The target was a DUF4332 domain-containing protein from Candidatus Woesearchaeota.

Target sequence: MNILKINTLAEAEKAMKEIGVSTEGIEQMKKKAIHKVIKLKGLDIRAANILKQQILSIGGDLACSKKASMLKGNKTDAILMGTLKQYEQLIPKLEKQPYGLQKIKEKLKSILI

Starting nanobody, numbered sequentially along the chain: EVQLVESGGGTVQPGGSLRLSCEVSGTISSKFLMGWDRQAPGKQRELVATIYSDGDISYADSVKGRFAISRDKDKNTVYLEMNNLKPEDTAVYYCDVFQYNLRLGEFVDSWGQGTQVTVSS

This is the structural model for those sequences.
Amino acid sequence: MNILKINTLAEAEKAMKEIGVSTEGIEQMKKKAIHKVIKLKGLDIRAANILKQQILSIGGDLACSKKASMLKGNKTDAILMGTLKQYEQLIPKLEKQPYGLQKIKEKLKSILI
Amino acid sequence: EVQLVESGGGTVQPGGSLRLSCEVSGTISSKFLMGWDRQAPGKQRELVATIYSDGDISYADSVKGRFAISRDKDKNTVYLEMNNLKPEDTAVYYCDVFQYNLRLGEFVDSWGQGTQVTVSS
Repeated sequence: MNILKINTLAEAEKAMKEIGVSTEGIEQMKKKAIHKVIKLKGLDIRAANILKQQILSIGGDLACSKKASMLKGNKTDAILMGTLKQYEQLIPKLEKQPYGLQKIKEKLKSILI
Repeated sequence: EVQLVESGGGTVQPGGSLRLSCEVSGTISSKFLMGWDRQAPGKQRELVATIYSDGDISYADSVKGRFAISRDKDKNTVYLEMNNLKPEDTAVYYCDVFQYNLRLGEFVDSWGQGTQVTVSS
């Protein structure tokens, strides 16, 4: 087995095409091959906890301080972890969420372009 | 489900005082925060004052020393005493309960319709 270094959708498509994955299969899977670790600054602690529960439900994760996870303090930095496919699935889950999550939704959309 | 009823908003002169009340009905879990947010026209909703489940209290810097939050557990009511009010305190004030619901396995937020506070000459 070989560990591949795939950092872009184009690289994922090329690797999948070389092993004979169908065009339809590539479109469904290529975003699963790209993982992004995103730092979020100054989140409302309610937003951080909502974001964590939503990304956890689809197989990603969010790291925040112990204080934020215990609902202490007002703000927290956070590290969001997931594939581009998981972020695509996360976006509709944030559509009507309060506490500044609409701005996070829009930033995630820009990453998927 | 938690229901929230806010009262005590109104119009006051600069330097005036108001007391907001929030009656909370329903079950509150052991992992929660409750308090007051506000939203001024054209601005994002901001946290104003919070009571944590352990009884600790925090305030936004802009209201520290002027506002006081308290809770009456027997009446299940949250209060916000607002003193030395300024024009920049003009906003809709929302009572909020954010808690972990054990039956659902997730955080749930509840808030009221808001009460208008207007500080003007």

None of these binders was made or assayed, so all structures and outcomes are predictions.

## Design 1: D96Q, E106L

With the CDR3 mutations D96Q and E106L, predicted binding was essentially unchanged. Binder D96 had formed a salt bridge with target R46 and a hydrogen bond with target Y99. Glutamine hydrogen-bonded to both, suggesting that a neutral polar group could serve here. Binder L106 lost the glutamate's faint contact with target Q53. The starting nanobody remained the best design so far.

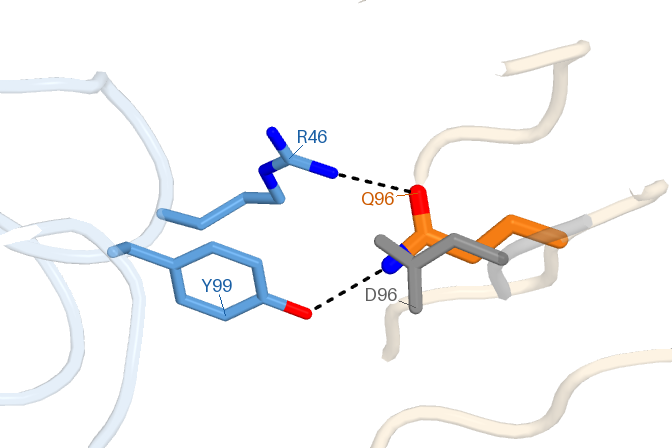
Binder D96Q with target R46 and Y99, showing the old side chain in gray, the new one in orange and target residues in blue. Each close-up shows one of several predicted models, with close polar atoms joined by dashes; the description keeps to bonds found in a majority of the models.

## Design 2: Y52F, D96G, F98L, F107L

Combining Y52F in CDR2 with D96G, F98L and F107L in CDR3 gave a large predicted loss, and no reliable pose. Binder F98 had packed against target R46, N49, I50, L71 and Y99, and binder F107 against target N49, Q53 and L71. Leucines may have covered this surface poorly, while glycine could not pair with target R46.

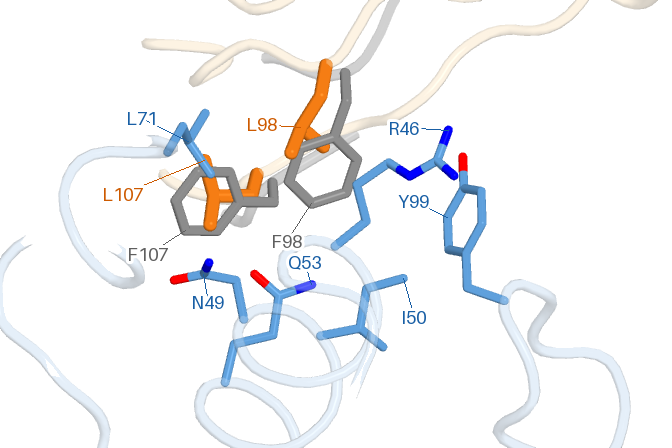
Binder F98L and F107L laid onto the earlier design's pose, with target R46, N49, I50, Q53, L71 and Y99.

## Design 3: D96E, F98L

The binder carrying D96E and F98L was predicted to bind much more weakly and could not be placed with confidence. Glutamate preserved the charge that had paired with target R46, so the missing aromatic ring was a plausible cause, although the longer acid may also have contributed.

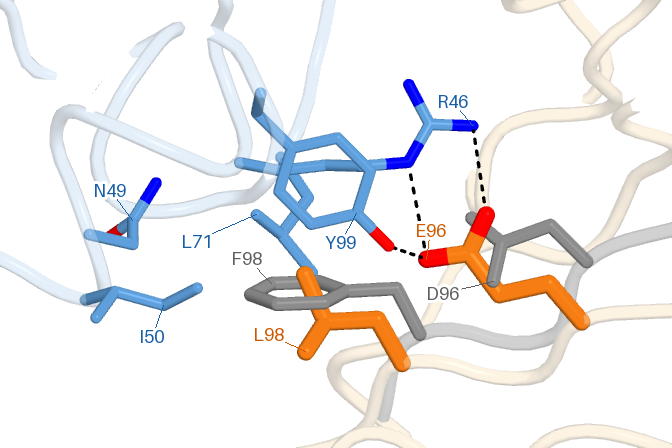
Binder F98L and D96E with target R46, N49, I50, L71 and Y99.

## Design 4: K31S, Y52W, S58N, F98L

K31S in CDR1, Y52W and S58N in CDR2, and F98L together were predicted to weaken binding greatly. Binder K31, Y52 and S58 had hydrogen-bonded to the target's S69 backbone, G73 backbone and N74, respectively. The new pose was too uncertain to show whether those bonds survived. F98L was common to this loss and the previous two, but never appeared alone.

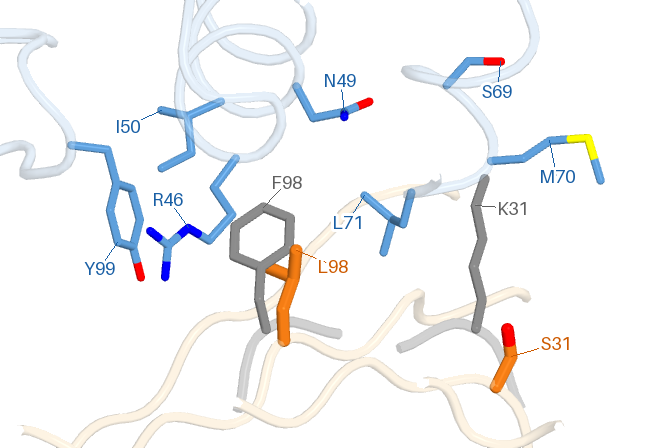
Binder F98L and K31S laid onto the earlier design's pose, with target R46, N49, I50 and S69 to L71.

## Design 5: K31N, F98W, E106T, F107H

For K31N, F98W, E106T and F107H, the predicted effect was negative, and no dependable pose emerged. Tryptophan may have been too bulky for the site of binder F98, and the more polar histidine may have suited target L71 less well than binder F107 had.

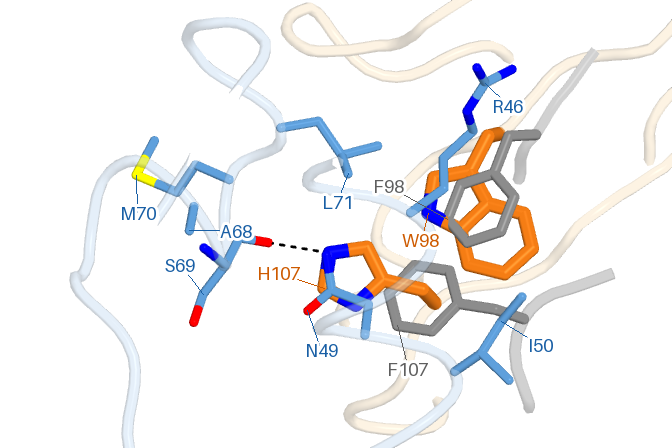
Binder F98W and F107H with target R46, N49, I50 and A68 to L71.

## Design 6: Y52S, F107Y

With Y52S and F107Y, the binder was predicted to bind much more tightly. Binder Y52 had lain against target L71, K72 and G73, whereas serine only grazed L71. Nearby, binder D56 now packed on target K72 and hydrogen-bonded to the G73 backbone, and binder S58 packed on G73. Removing the ring may have let CDR2 settle against this target loop.

Binder Y107 kept the contact with target N49 but not those with Q53 and L71, so its contacts did not explain the gain. Neither mutation was tested alone, and both were carried forward in the new best design so far.

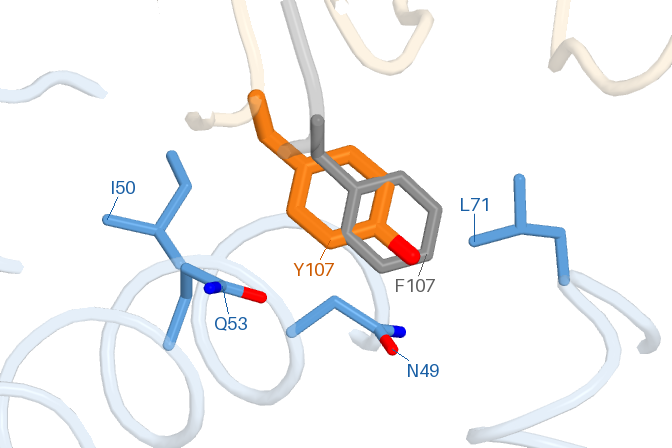
Binder F107Y with target N49, I50, Q53 and L71.

## Design 7: F32Y, S52Y, E106P, D109V

F32Y in CDR1, the reversion S52Y, and E106P and D109V in CDR3 sharply reduced predicted binding. The pose shifted, and the restored tyrosine met target D44, I45 and N74 instead of its original partners. Binder K31 lost target S69, M70 and L71. Binder V109 still packed on target Y99 and binder T50 gained a hydrogen bond to target R46, but these apparently did not compensate.

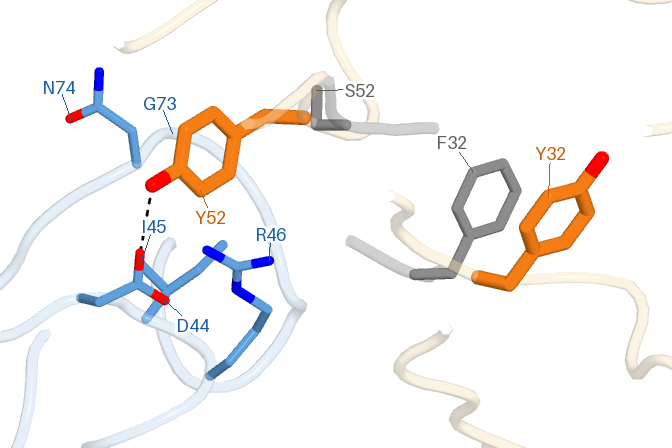
Binder S52Y and F32Y, with the old binder laid onto the new pose, near target D44, I45, R46, G73 and N74.

## Design 8: D96Y, Y107T

A large predicted loss followed D96Y and Y107T, leaving no trustworthy pose. The first mutation replaced a compact partner of target R46 and Y99 with a bulky neutral ring, and the second removed the ring that had rested on target N49. Either could have disrupted the fit of CDR3.

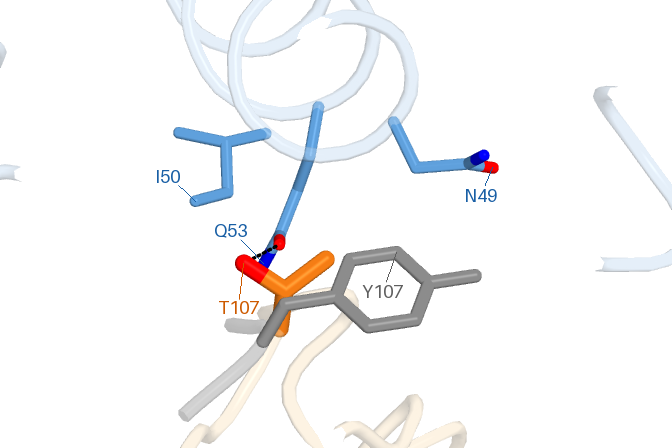
Binder Y107T with target N49, I50 and Q53.

## Design 9: F98D, G105D, Y107A, D109N

The CDR3 mutations F98D, G105D, Y107A and D109N were predicted to weaken binding substantially. The binder adopted a different pose, with its D98 forming a salt bridge to target K107, while its A107 and N109 made no lasting contact. An acid was probably a poor replacement for a ring beside the hydrophobic target residues I50 and L71.

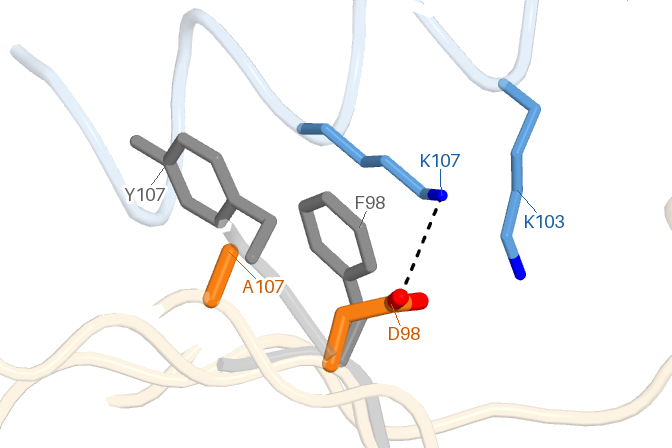
Binder F98D and Y107A, with the old binder laid onto the new pose, near target K103 and K107.

## Design 10: D96S, F98Y

Predicted binding fell steeply with D96S and F98Y, and the pose was unresolved. Serine was uncharged and perhaps too short to link target R46 and Y99 as aspartate had. Tyrosine also added a hydroxyl to a ring that was already closely surrounded by the target.

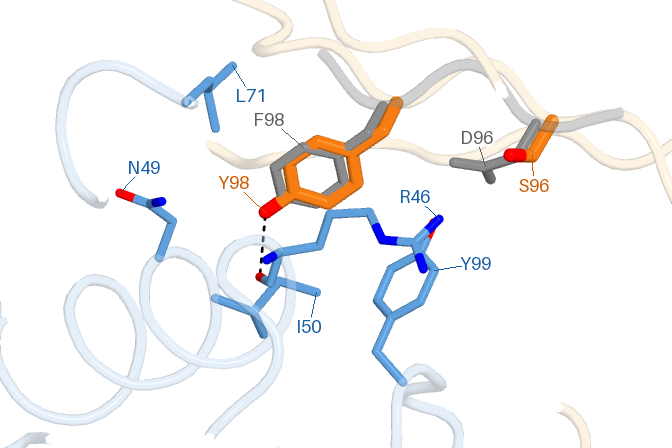
Binder F98Y and D96S with target R46, N49, I50, L71 and Y99.

## Design 11: F32L, F98Y

Pairing F32L with F98Y produced a large predicted loss. Binder L32 only brushed target L71, as the phenylalanine had. Binder Y98 hydrogen-bonded to the backbone of target R46 and kept most of its packing, but lost target N49. Binder K31 lost its packing on target M70 and L71, and binder D56 its bond to target G73. Accommodating the hydroxyl may have disturbed these outer contacts, though F32L could also have done so.

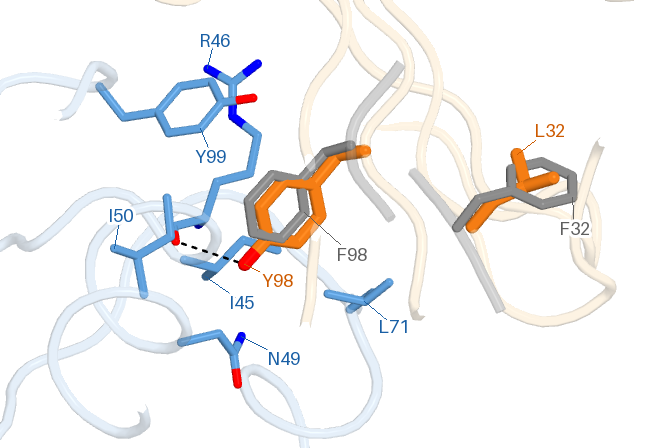
Binder F98Y and F32L with target I45, R46, N49, I50, L71 and Y99.

## Design 12: F32Y, D56N, S58H, Y107S

The predicted effect of F32Y, D56N, S58H and Y107S was strongly negative. In a shifted pose, binder H58 still hydrogen-bonded to target N74, but binder N56 lost target K72 and G73, perhaps for lack of a negative charge beside the lysine. Binder S107 made a backbone hydrogen bond to target Q53 but no longer packed on N49, and binder K31 lost target S69 to L71.

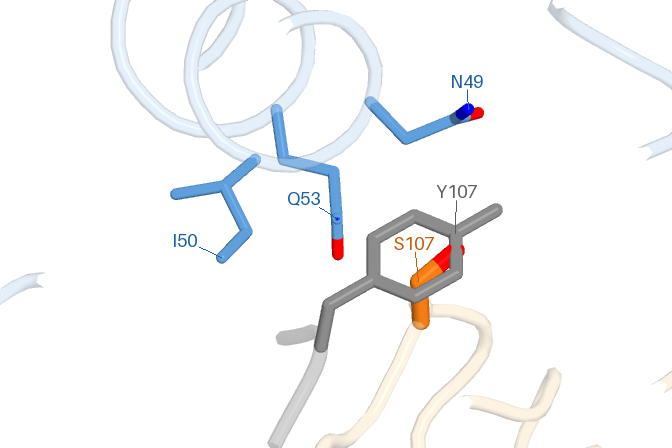
Binder Y107S with target N49, I50 and Q53.

## Design 13: D96R, D109Q

With D96R and D109Q, the binder was predicted to bind far more weakly, and its placement was uncertain. The charge reversal put an arginine where an acid had paired with target R46, making repulsion a likely factor. Binder D109 had packed on target Y99, and the effect of replacing it could not be separated.

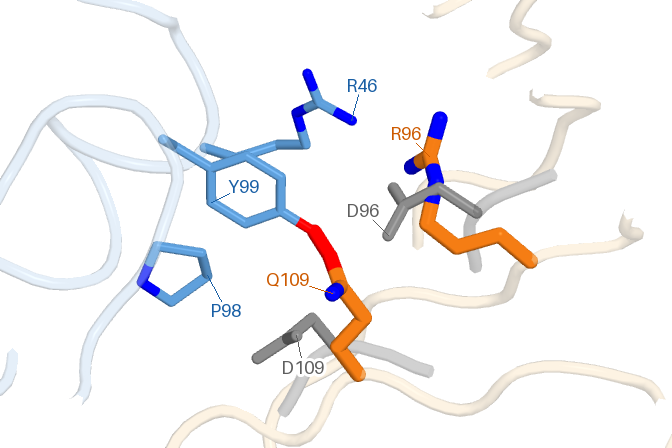
Binder D96R and D109Q with target R46, P98 and Y99.

## Design 14: F32R, D56S, Y59H, D96E

F32R, D56S, Y59H and D96E reduced predicted binding. Binder E96 retained the salt bridge to target R46 and the hydrogen bond to target Y99, so the longer acid could fit. However, binder S56 and H59 lost their hydrogen bonds to target G73 and N74, respectively, and binder K31 lost target S69 to L71. The cost may therefore have arisen along this target loop.

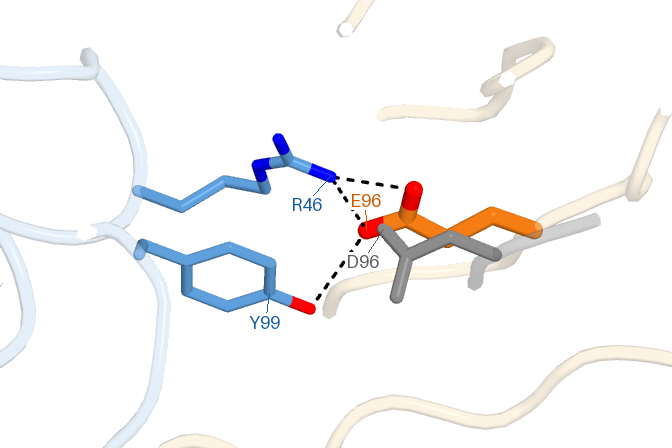
Binder D96E with target R46 and Y99.

## Design 15: L33F, S58K, D96F, Y100V

Together, L33F, S58K, D96F and Y100V gave a severe predicted loss with no credible pose. Binder L33 had packed on target I45 and R46, so phenylalanines at positions 33 and 96 may have crowded the arginine while removing one of its salt bridges. Binder K58 also brought positive charge toward the loop bearing target K72.

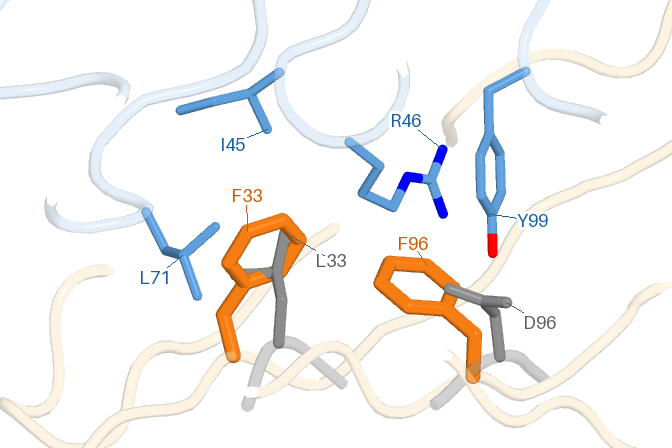
Binder L33F and D96F with target I45, R46, L71 and Y99.

## Design 16: S58D, E106L

S58D and E106L left predicted binding about the same. Binder D58 packed on target G73 and N74 without serine's hydrogen bond to N74, and binder L106 packed on target Q53. Binder D56 exchanged its bond to target G73 for a salt bridge with target K72. These changes may have offset one another, and design 6 remained the best design so far.

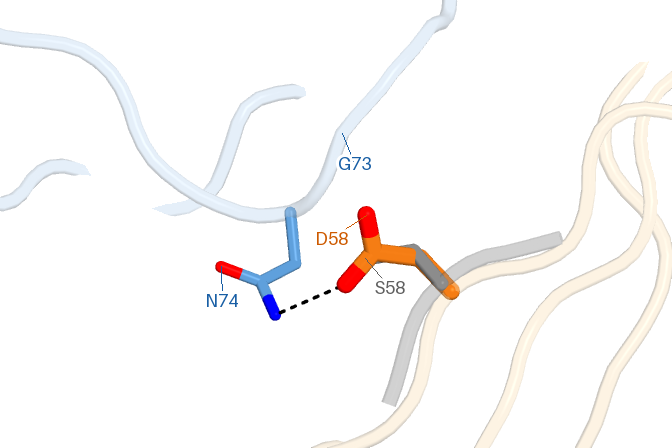
Binder S58D with target G73 and N74.

## Design 17: Y100L, L102P, L104T, E106L

With Y100L, L102P, L104T and E106L in CDR3, predicted binding was improved. Binder positions 100 and 106 only skimmed target Q53 both before and after, and positions 102 and 104 made no stable contact. The unchanged binder Y107 gained packing on target Q53. The benefit may have come from the shape of the loop, which proline can restrict, but no single mutation could be credited. All four were carried forward in the new best design so far.

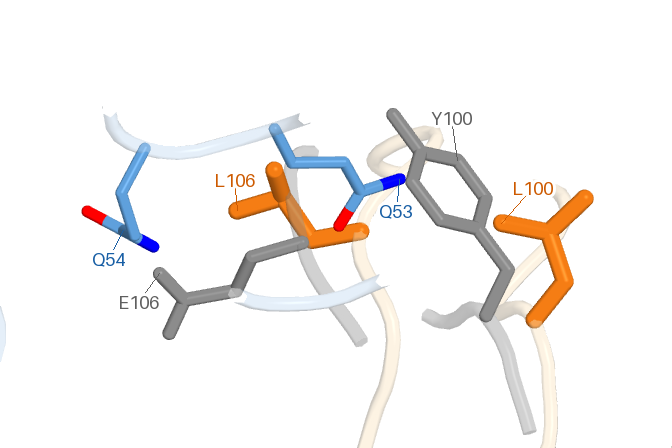
Binder E106L and Y100L with target Q53 and Q54.

## Design 18: S52W, S58Q, F98Q, D109L

S52W, S58Q, F98Q and D109L were predicted to weaken binding markedly, and no convincing pose was found. Glutamine at binder position 98 removed the central ring, while tryptophan returned bulk to CDR2 and may have crowded the target loop. The packing of binder D109 on target P98 and Y99 may also have been disturbed.

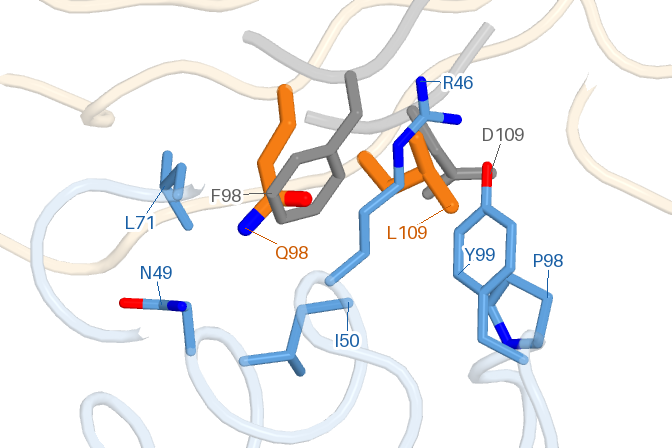
Binder F98Q and D109L with target R46, N49, I50, L71, P98 and Y99.

## Design 19: D56E, Y59F, F98N, Y107E

The combination of D56E, Y59F, F98N and Y107E brought a large predicted loss and an indeterminate pose. The CDR2 mutations were conservative, but both CDR3 rings that had packed on target N49 and L71 became polar or charged side chains. That lost packing seemed the likelier cause.

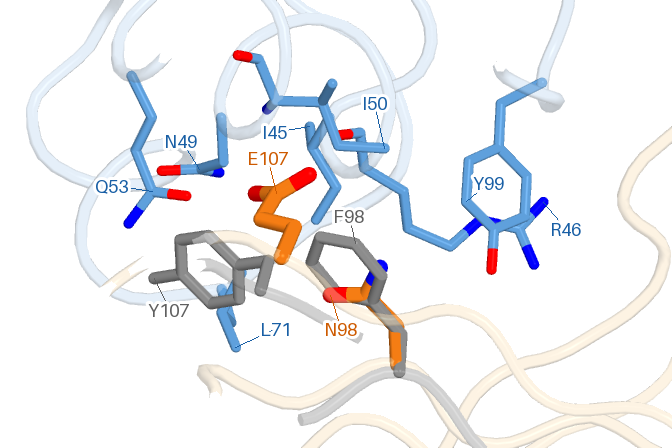
Binder F98N and Y107E laid onto the earlier design's pose, with target I45, R46, N49, I50, Q53, L71 and Y99.

## Final design and preferences of the target

Design 17 was the best overall, carrying Y52S, Y100L, L102P, L104T, E106L and F107Y. It was predicted to bind much more tightly than the starting nanobody, through a confidently modelled interface.

Final sequence: EVQLVESGGGTVQPGGSLRLSCEVSGTISSKFLMGWDRQAPGKQRELVATISSDGDISYADSVKGRFAISRDKDKNTVYLEMNNLKPEDTAVYYCDVFQLNPRTGLYVDSWGQGTQVTVSS

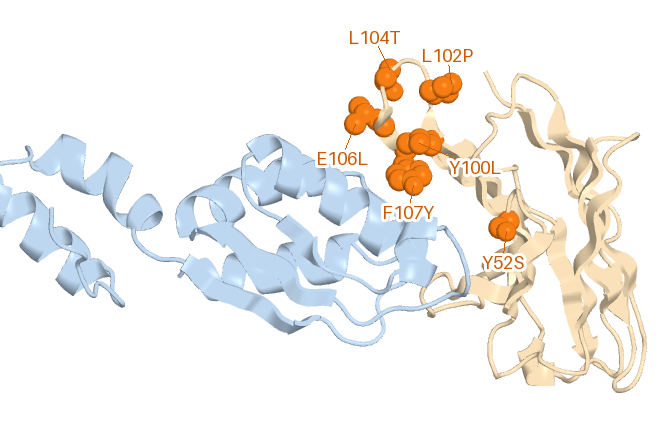
The final complex, with the target in pale blue, the binder in pale orange and side chains that differ from the start as orange spheres.

The predictions favored phenylalanine at binder position 98, packed among target R46, N49, I50, L71 and Y99. Every design that replaced it lost predicted binding, although each carried other mutations too. They also favored tyrosine or phenylalanine at binder position 107, against target N49, Q53 and L71. Target R46 was best met by binder L33 and the acids D37 and D96, with glutamine tolerated at 96. Binder D109 and W111 packed on target Y99.

Along the target loop from S69 to N74, the predictions favored lysine at binder position 31, acids at 54 and 56 beside target K72, and small residues at 52 and 58, with hydrogen bonds to target G73 and N74. Binder positions 100, 102, 104 and 106 offered room for variation.

The predictions argued against replacing F98, placing a non-aromatic residue at 107, or putting very small, aromatic or basic residues at 96. Losses also accompanied returning a large ring to binder position 52, and every change at binder F32, which coincided with lost contacts at binder K31.